Side-chain changes in a nanobody against a Streptomyces NlpC/P60 protein

The target is an NlpC/P60 domain-containing protein from Streptomyces.

Target sequence: MAHGRLGVPVIPLTDRRPAVIQQLHPGDLVFFRTRELPGKRIGHIGVYLGLDTADHPRFISSRKNAGGPTMGDKGGTSRLDGDGYYAQGLRGARRL

Starting nanobody, numbered sequentially along the chain: QVQLVESGGGLVQPGGSLRLSCAASGSTIDFLLMGWYRQAPGEQRESVASMLSGGAAVYADSVKGRFTISRDNAKNTVALQMNSLKPEDTAVYYCHAISAEDDEFNFYWGQGTQVTVSS

In silico complex, binder last:
């Protein structure tokens, strides 16, 4: 059994939204800042799903306080691009 | 002290089935994600299937339609049903889990269980 960080950064953790996400592969972990955790930079995790049929990058997520996963952003979409709440909060990614 | 323990690996013929199971012992930590990775000799580790705490699942393209991940949150276990196995599925399969604590995500993984698909 082992603890700690596993895998490699695909997008190193940063304090700004990454401009380039094309290096992501389906299954990569994506990390988001959230205002629900003041003073913390990362409070939400998702899994990148790849491009949908309209070539939009999609993710699913799990919230610490939610009763289950959400396929929708708080802004109404599961897209990593655009104006969604989690999309704007993207701060890093790791491939395990 | 959390320990992930895999079981259910073995030798199976092509077209056969196996069910892997993974139990978290030592505590009842609520995991945000539990899942499975595999590594074949000389290959990079690859994600196979992951399940988020609310039940949504993500699969690698190579296993979609053949593998099914499930969780039993009461027992804090995750299972991987593997059907229509191919020689390409031969690998060591590792259970993994992610929890959140303070400002960090904690990553856990097991010792692995061998799956061999051969005639």
């Amino acid at each position: 059994m082992a603890h700690g960080r596993l895998g490699v950064p695909v997008i190193p953790l940063t304090d700004r939204r990454p401009a380039v996400i094309q290096q992501l592969h389906p299954g990569d972990l994506v990390f988001f800042r959230t205002r629900e955790l003041p003073g913390k930079r990362i409070g939400h995790i998702g899994v990148y799903l790849g491009l949908d049929t309209a070539d939009h990058p999609r993710f699913i997520s799990s919230r610490k306080n939610a009763g289950g996963p959400t396929m929708g952003d708080k802004g109404g979409t599961s897209r990593l691009d655009g104006d969604g709440y989690y999309a704007q909060g993207l701060r890093g990614a790791r491939r395990l | 002290q959390v320990q992930l323990v895999e079981s259910g690996g073995g030798l199976v013929q092509p077209g056969g089935s196996l069910r892997l199971s993974c139990a978290a012992s030592g505590s009842t930590i609520d995991f945000l994600l539990m899942g499975w990775y595999r590594q074949a000799p000389g290959e990079q580790r690859e994600s196979v299937a992951s399940m988020l705490s609310g039940g949504a699942a993500v699969y690698a393209d190579s296993v979609k339609g053949r593998f099914t991940i499930s969780r039993d949150n009461a027992k804090n276990t995750v299972a991987l049903q593997m059907n229509s196995l191919k020689p390409e599925d031969t690998a060591v399969y590792y259970c993994h889990a992610i929890s959140a604590e303070d400002d960090e995500f904690n990553f856990y993984w097991g010792q692995g269980t061998q799956v061999t698909v051969s005639s």

All structures and binding effects here are computed rather than measured, and may be mistaken.

Could L52F/F105V/Y108F weaken the interaction with the target? Unlikely; predicted binding stays similar, and the starting design remains the template. The changes enlarge one side chain in the binder's CDR2 and trim two in CDR3, but neither design docks reliably enough to compare contacts.

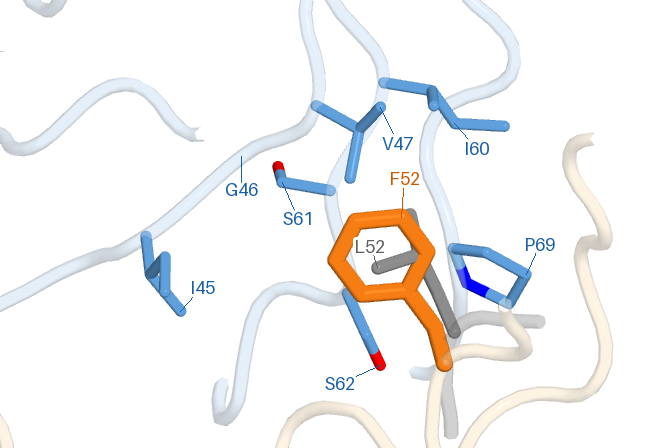
L52F near target Ile45, Val47 and Ile60, with the old side chain gray, the new one orange and target residues blue. Here and below, any dashes link polar atoms that lie close in one sampled model; the text goes by what most predictions agree on, which may be fewer bonds.

How would binding shift if the binder took on G54H? It is predicted to weaken, so the template stays. Histidine adds bulk and restricts the CDR2 backbone, though without a dependable pose the cause is unclear.

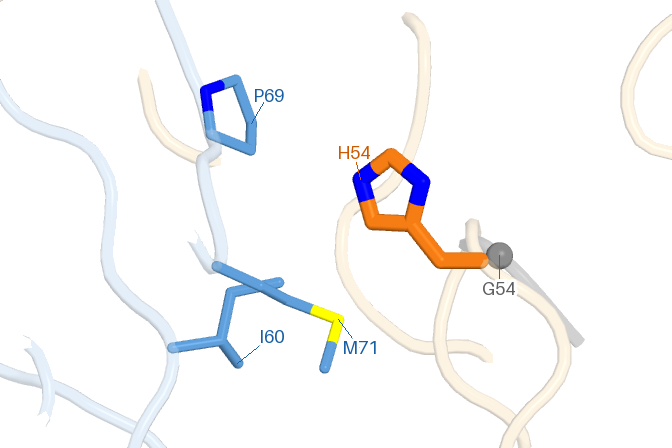
G54H near target Ile60, Pro69 and Met71, with the old binder laid onto the new pose.

Does L32P/L52A/A100P bring about stronger binding than the template's? No; predicted binding is about level, and the changes are dropped. Prolines in CDR1 and CDR3 and a smaller CDR2 side chain leave the binder's placement unresolved.

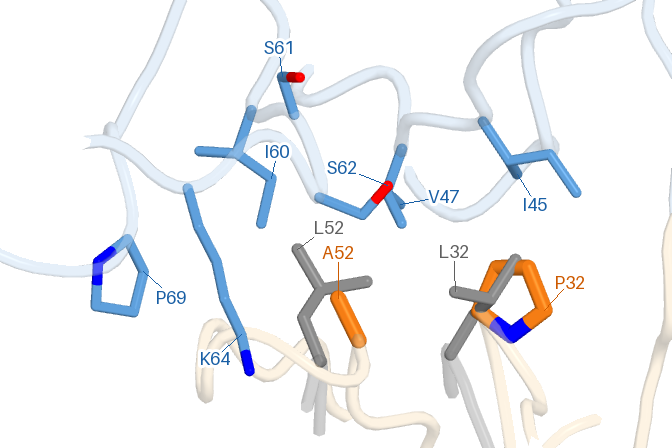
L52A and L32P near target Ile45, Ile60 and Lys64.

Could A100Y weaken the interaction? Unlikely; it is expected to strengthen it, and this variant becomes the template. A credible pose now appears, with Tyr100 in CDR3 resting against target Lys40 and Ile42 and hydrogen-bonding to the Ile42 backbone. Its ring and hydroxyl plausibly offer a foothold that alanine cannot.

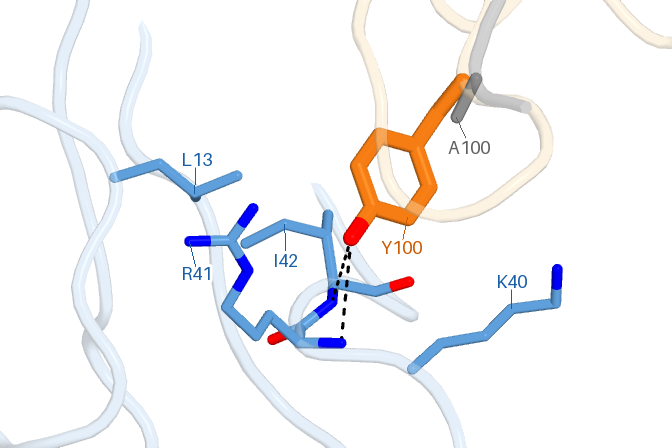
A100Y near target Lys40 and Ile42, with the old binder laid onto the new pose.

How would binding shift with D30R/S53L/Y100L? It is predicted to weaken sharply, so the template stays. The pose becomes uncertain again. Binder Asp30 and Ser53 have no lasting contacts in the template, which makes losing Tyr100 the natural suspect, although the changes are not separated.

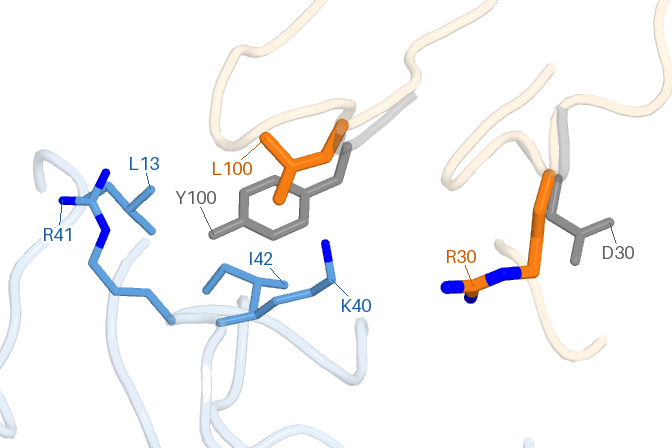
Y100L and D30R with target Lys40, Arg41 and Ile42, the variant laid onto the earlier pose.

Does L32D/V58Y bring about stronger binding? Yes, stronger binding is predicted, and both changes are kept. In CDR1, Asp32 retains leucine's contact with target Ile45 and adds a salt bridge to Lys64. In CDR2, Val58 reaches only target Val47, whereas the larger Tyr58 also covers Pro26 and Gly27. The pose shifts too, so neither change can take sole credit.

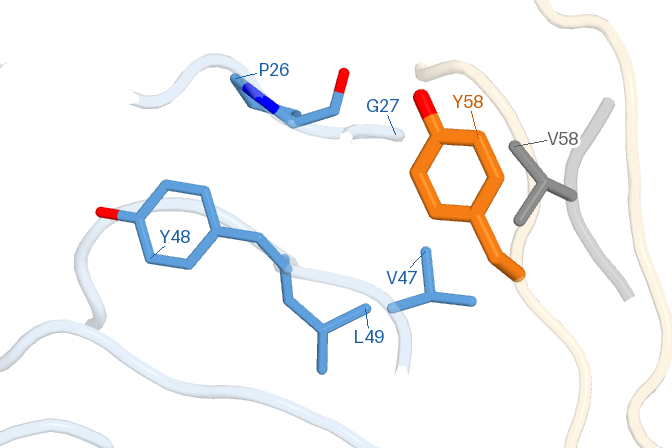
V58Y near target Pro26, Gly27 and Val47.

Could Y58R/F105H weaken the interaction? Yes, modelled binding falls steeply, and the template stays. No reliable pose remains. In the template, Tyr58 covers target Pro26, Gly27 and Val47, while Phe105 meets target Phe31, Ile42 and Ile45. These largely nonpolar patches probably suit charged arginine and polar histidine poorly.

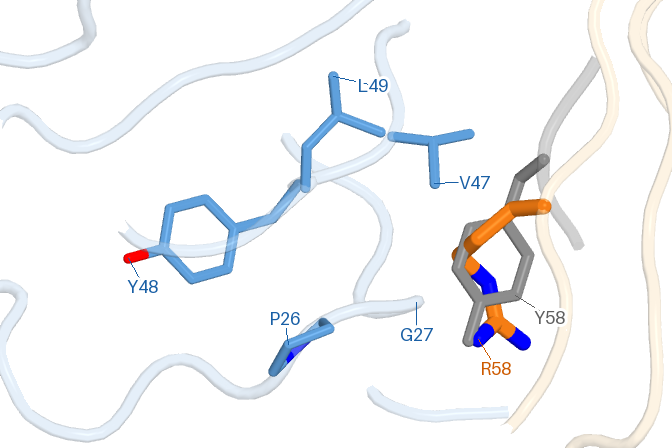
Y58R near target Pro26, Gly27 and Val47.

How would binding shift with A57T/H96M/F107P? It is predicted to strengthen, and all three changes carry forward. In CDR3, Met96 settles against target Leu96, which histidine only grazes. Binder Pro107 keeps phenylalanine's contacts with target Leu6 and Leu96 but gives up Arg94, while Thr57, like alanine, just brushes target Ile60. A better hydrophobic match at Leu96 is plausible, but no variant isolates it.

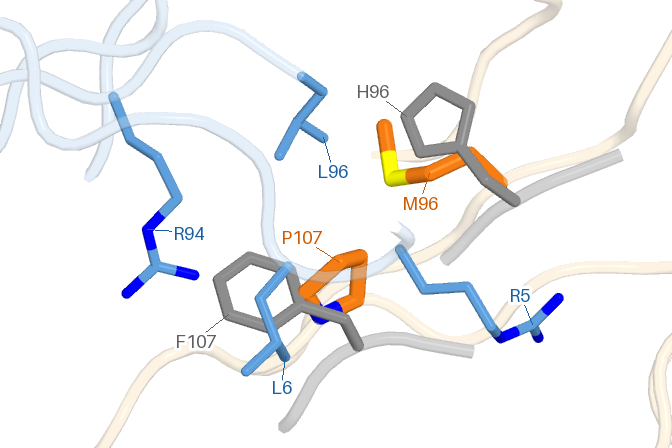
F107P and H96M near target Leu6, Arg94 and Leu96.

Does I98V/Y100S/P107F bring about stronger binding? No; predicted binding roughly matches the template, which stays. Binder Val98 still meets target Ile45, but Ser100 loses tyrosine's contacts with target Gly43, His44, Ile45 and Lys64. Binder Phe107 leaves target Leu6, keeps Leu96 and adds Leu29, Phe31 and Arg94. Gains may offset losses, and Tyr100 is evidently replaceable in this combination.

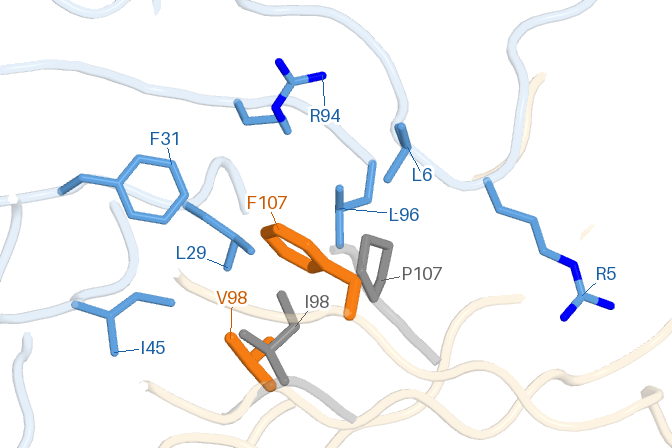
P107F and I98V near target Leu29, Phe31, Ile45 and Leu96.

Could Y58G weaken the interaction? Yes, it is expected to weaken it greatly, so tyrosine stays. The binder's ring spans target Pro26, Gly27, Val47 and Leu49, while glycine only skims Leu49 and Ile60. This single change strongly suggests that covering the patch matters.

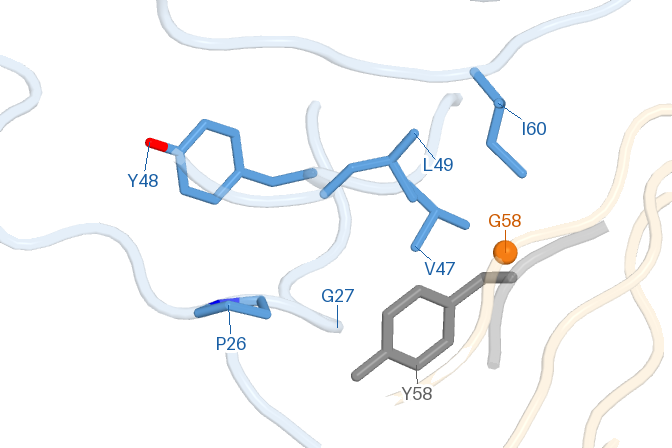
Y58G near target Pro26, Gly27, Val47 and Leu49.

How would binding shift with N106D/P107F? It is predicted to weaken, and neither change is kept. Binder Asp106 loses asparagine's contact with target Leu6, while Phe107 keeps proline's partners and adds target Arg94. Since Phe107 is tolerated in another combination, the new negative charge may be responsible.

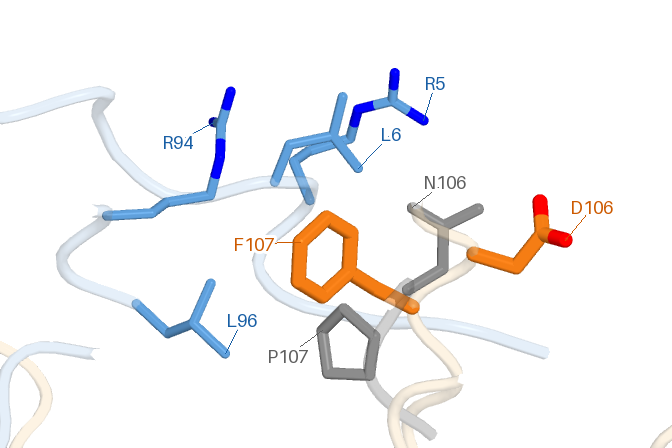
P107F and N106D near target Leu6, Arg94 and Leu96.

Does T57I bring about stronger binding? No; computed binding is much the same, and threonine stays. Either binder side chain only grazes target Ile60, so the added hydrophobic surface probably has little to bury against.

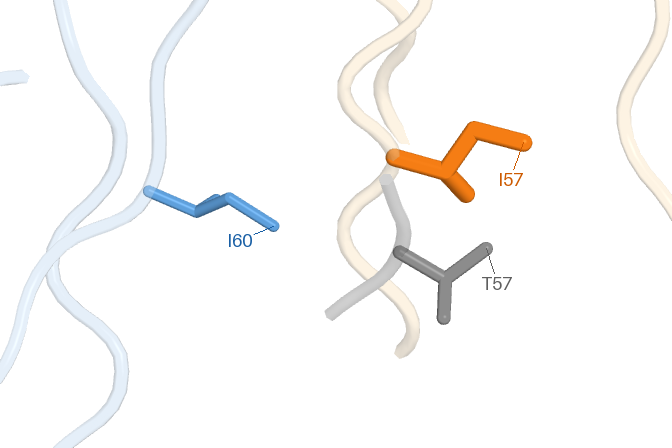
T57I near target Ile60.

Could F105Y weaken the interaction? Unlikely; it is predicted to strengthen it, giving a new template. Binder Tyr105 keeps phenylalanine's contacts with target Phe31 and Ile42 and extends to Gly43, His44 and Ile45. A backbone hydrogen bond to target Arg94 disappears, while bonds to the Gly43 and His44 backbone form. The hydroxyl seems to add polar anchoring without sacrificing the ring's fit.

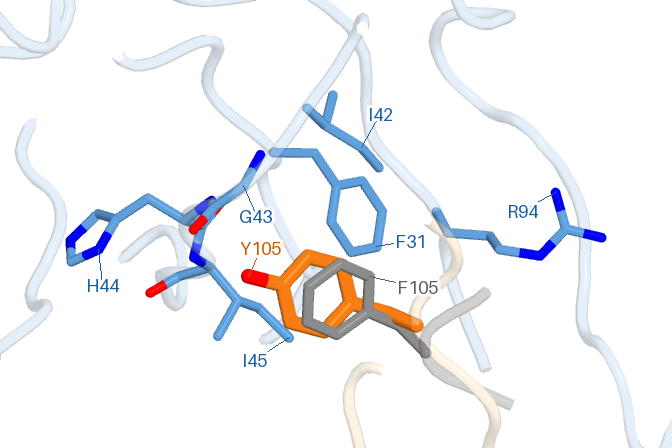
F105Y near target Phe31, Ile42, Gly43 and His44.

How would binding shift with L52Y? It is predicted to weaken sharply, so leucine stays. Binder Leu52 lies against target Ile60 and Ser61. Tyrosine touches more, and hydrogen-bonds to the target backbone at Ile45, Val47 and Ile60. However, the pose moves: binder Arg45 and Gly54 lose their hydrogen bonds to target Gly4 and Ser62, and Tyr100 leaves target Leu37. Accommodating the larger ring probably costs more elsewhere than it gains locally.

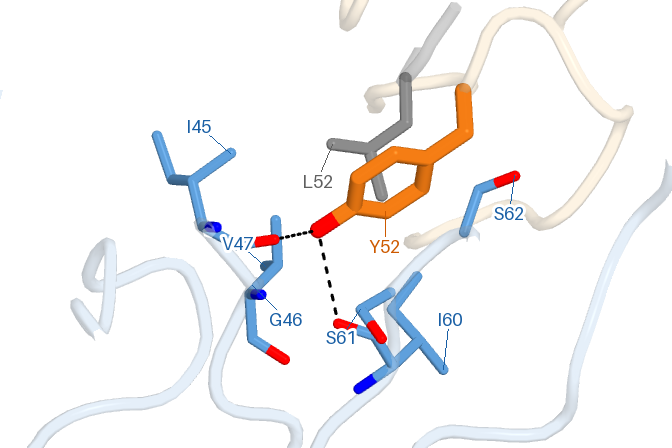
L52Y near target Ile45, Val47, Ile60 and Ser61.

Does A56S/I98V/N106L bring about stronger binding? No; predicted binding is similar, and the template stays. Binder Ser56 keeps alanine's contact with target Ile60 and hydrogen-bonds to Asp73, but the shorter Val98 loosens its contact with target Ile45. Binder position 106 has no stable partner either way. Small effects may cancel.

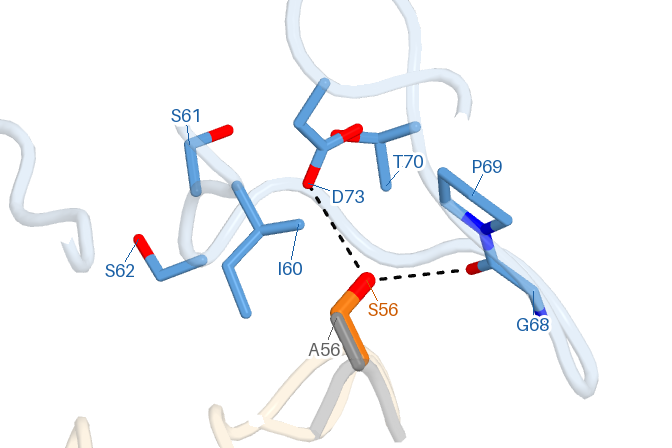
A56S near target Ile60 and Asp73.

Could T57Y weaken the interaction? Unlikely; it is expected to stay similar, and threonine is retained. Even this large binder side chain merely brushes target Ile60, again suggesting that position 57 contributes little.

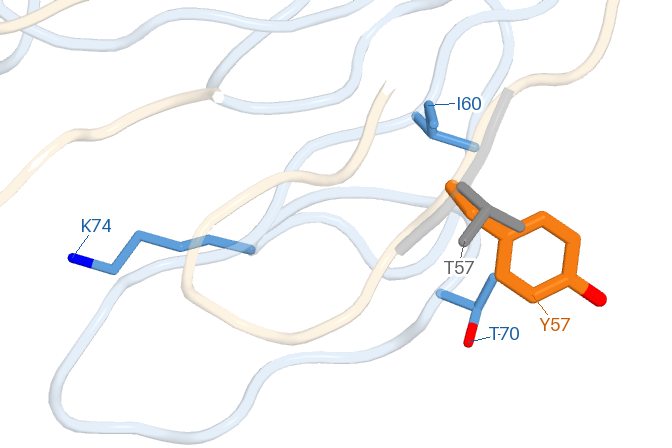
T57Y near target Ile60, Thr70 and Lys74.

The best design overall carries L32D/A57T/V58Y/H96M/A100Y/F105Y/F107P. It has a confidently modelled interface and is predicted to bind far better than the start.

Final sequence: QVQLVESGGGLVQPGGSLRLSCAASGSTIDFDLMGWYRQAPGEQRESVASMLSGGATYYADSVKGRFTISRDNAKNTVALQMNSLKPEDTAVYYCMAISYEDDEYNPYWGQGTQVTVSS

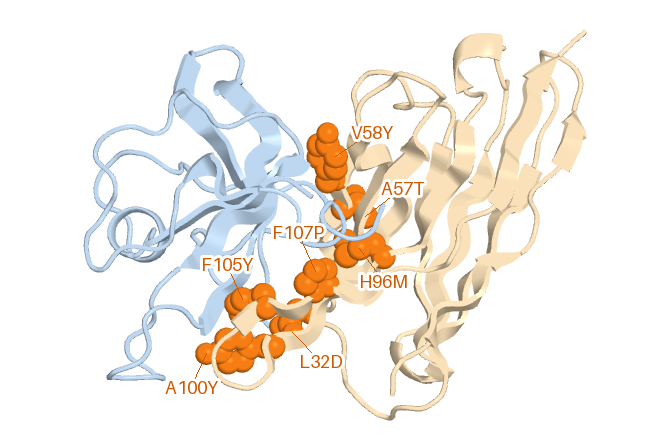
The whole final complex, with the target pale blue, the binder pale orange and side chains that differ from the start as orange spheres.

For this target, the predictions favor tyrosines that cover nonpolar surface while hydrogen-bonding to exposed backbone. Binder Tyr58 does this on the target's Pro26, Gly27, Val47 and Leu49 patch, and Tyr105 at target Phe31 and Ile42 through Ile45. Binder Tyr100 helps around target Ile42, although one combination does about as well without it.

Around these, the favored binder has aliphatic side chains: Leu52 against target Ile60, Met96 against target Leu96, Ile98 against target Ile45 and Pro107 against target Leu6. Binder Asp103 pairs with target Lys40, and framework Arg45 and Trp109 hold the target backbone at Gly4 and Arg5. Most of these supporting contacts are not tested individually, while binder position 57 accepts varied side chains.

The predictions argue against removing the binder's ring at 58 or crowding position 52 with tyrosine. Less certainly, they disfavor histidine at 54, aspartate at 106, and arginine at 58 paired with histidine at 105. Extra local contacts need not help if they cost the binder its hold elsewhere.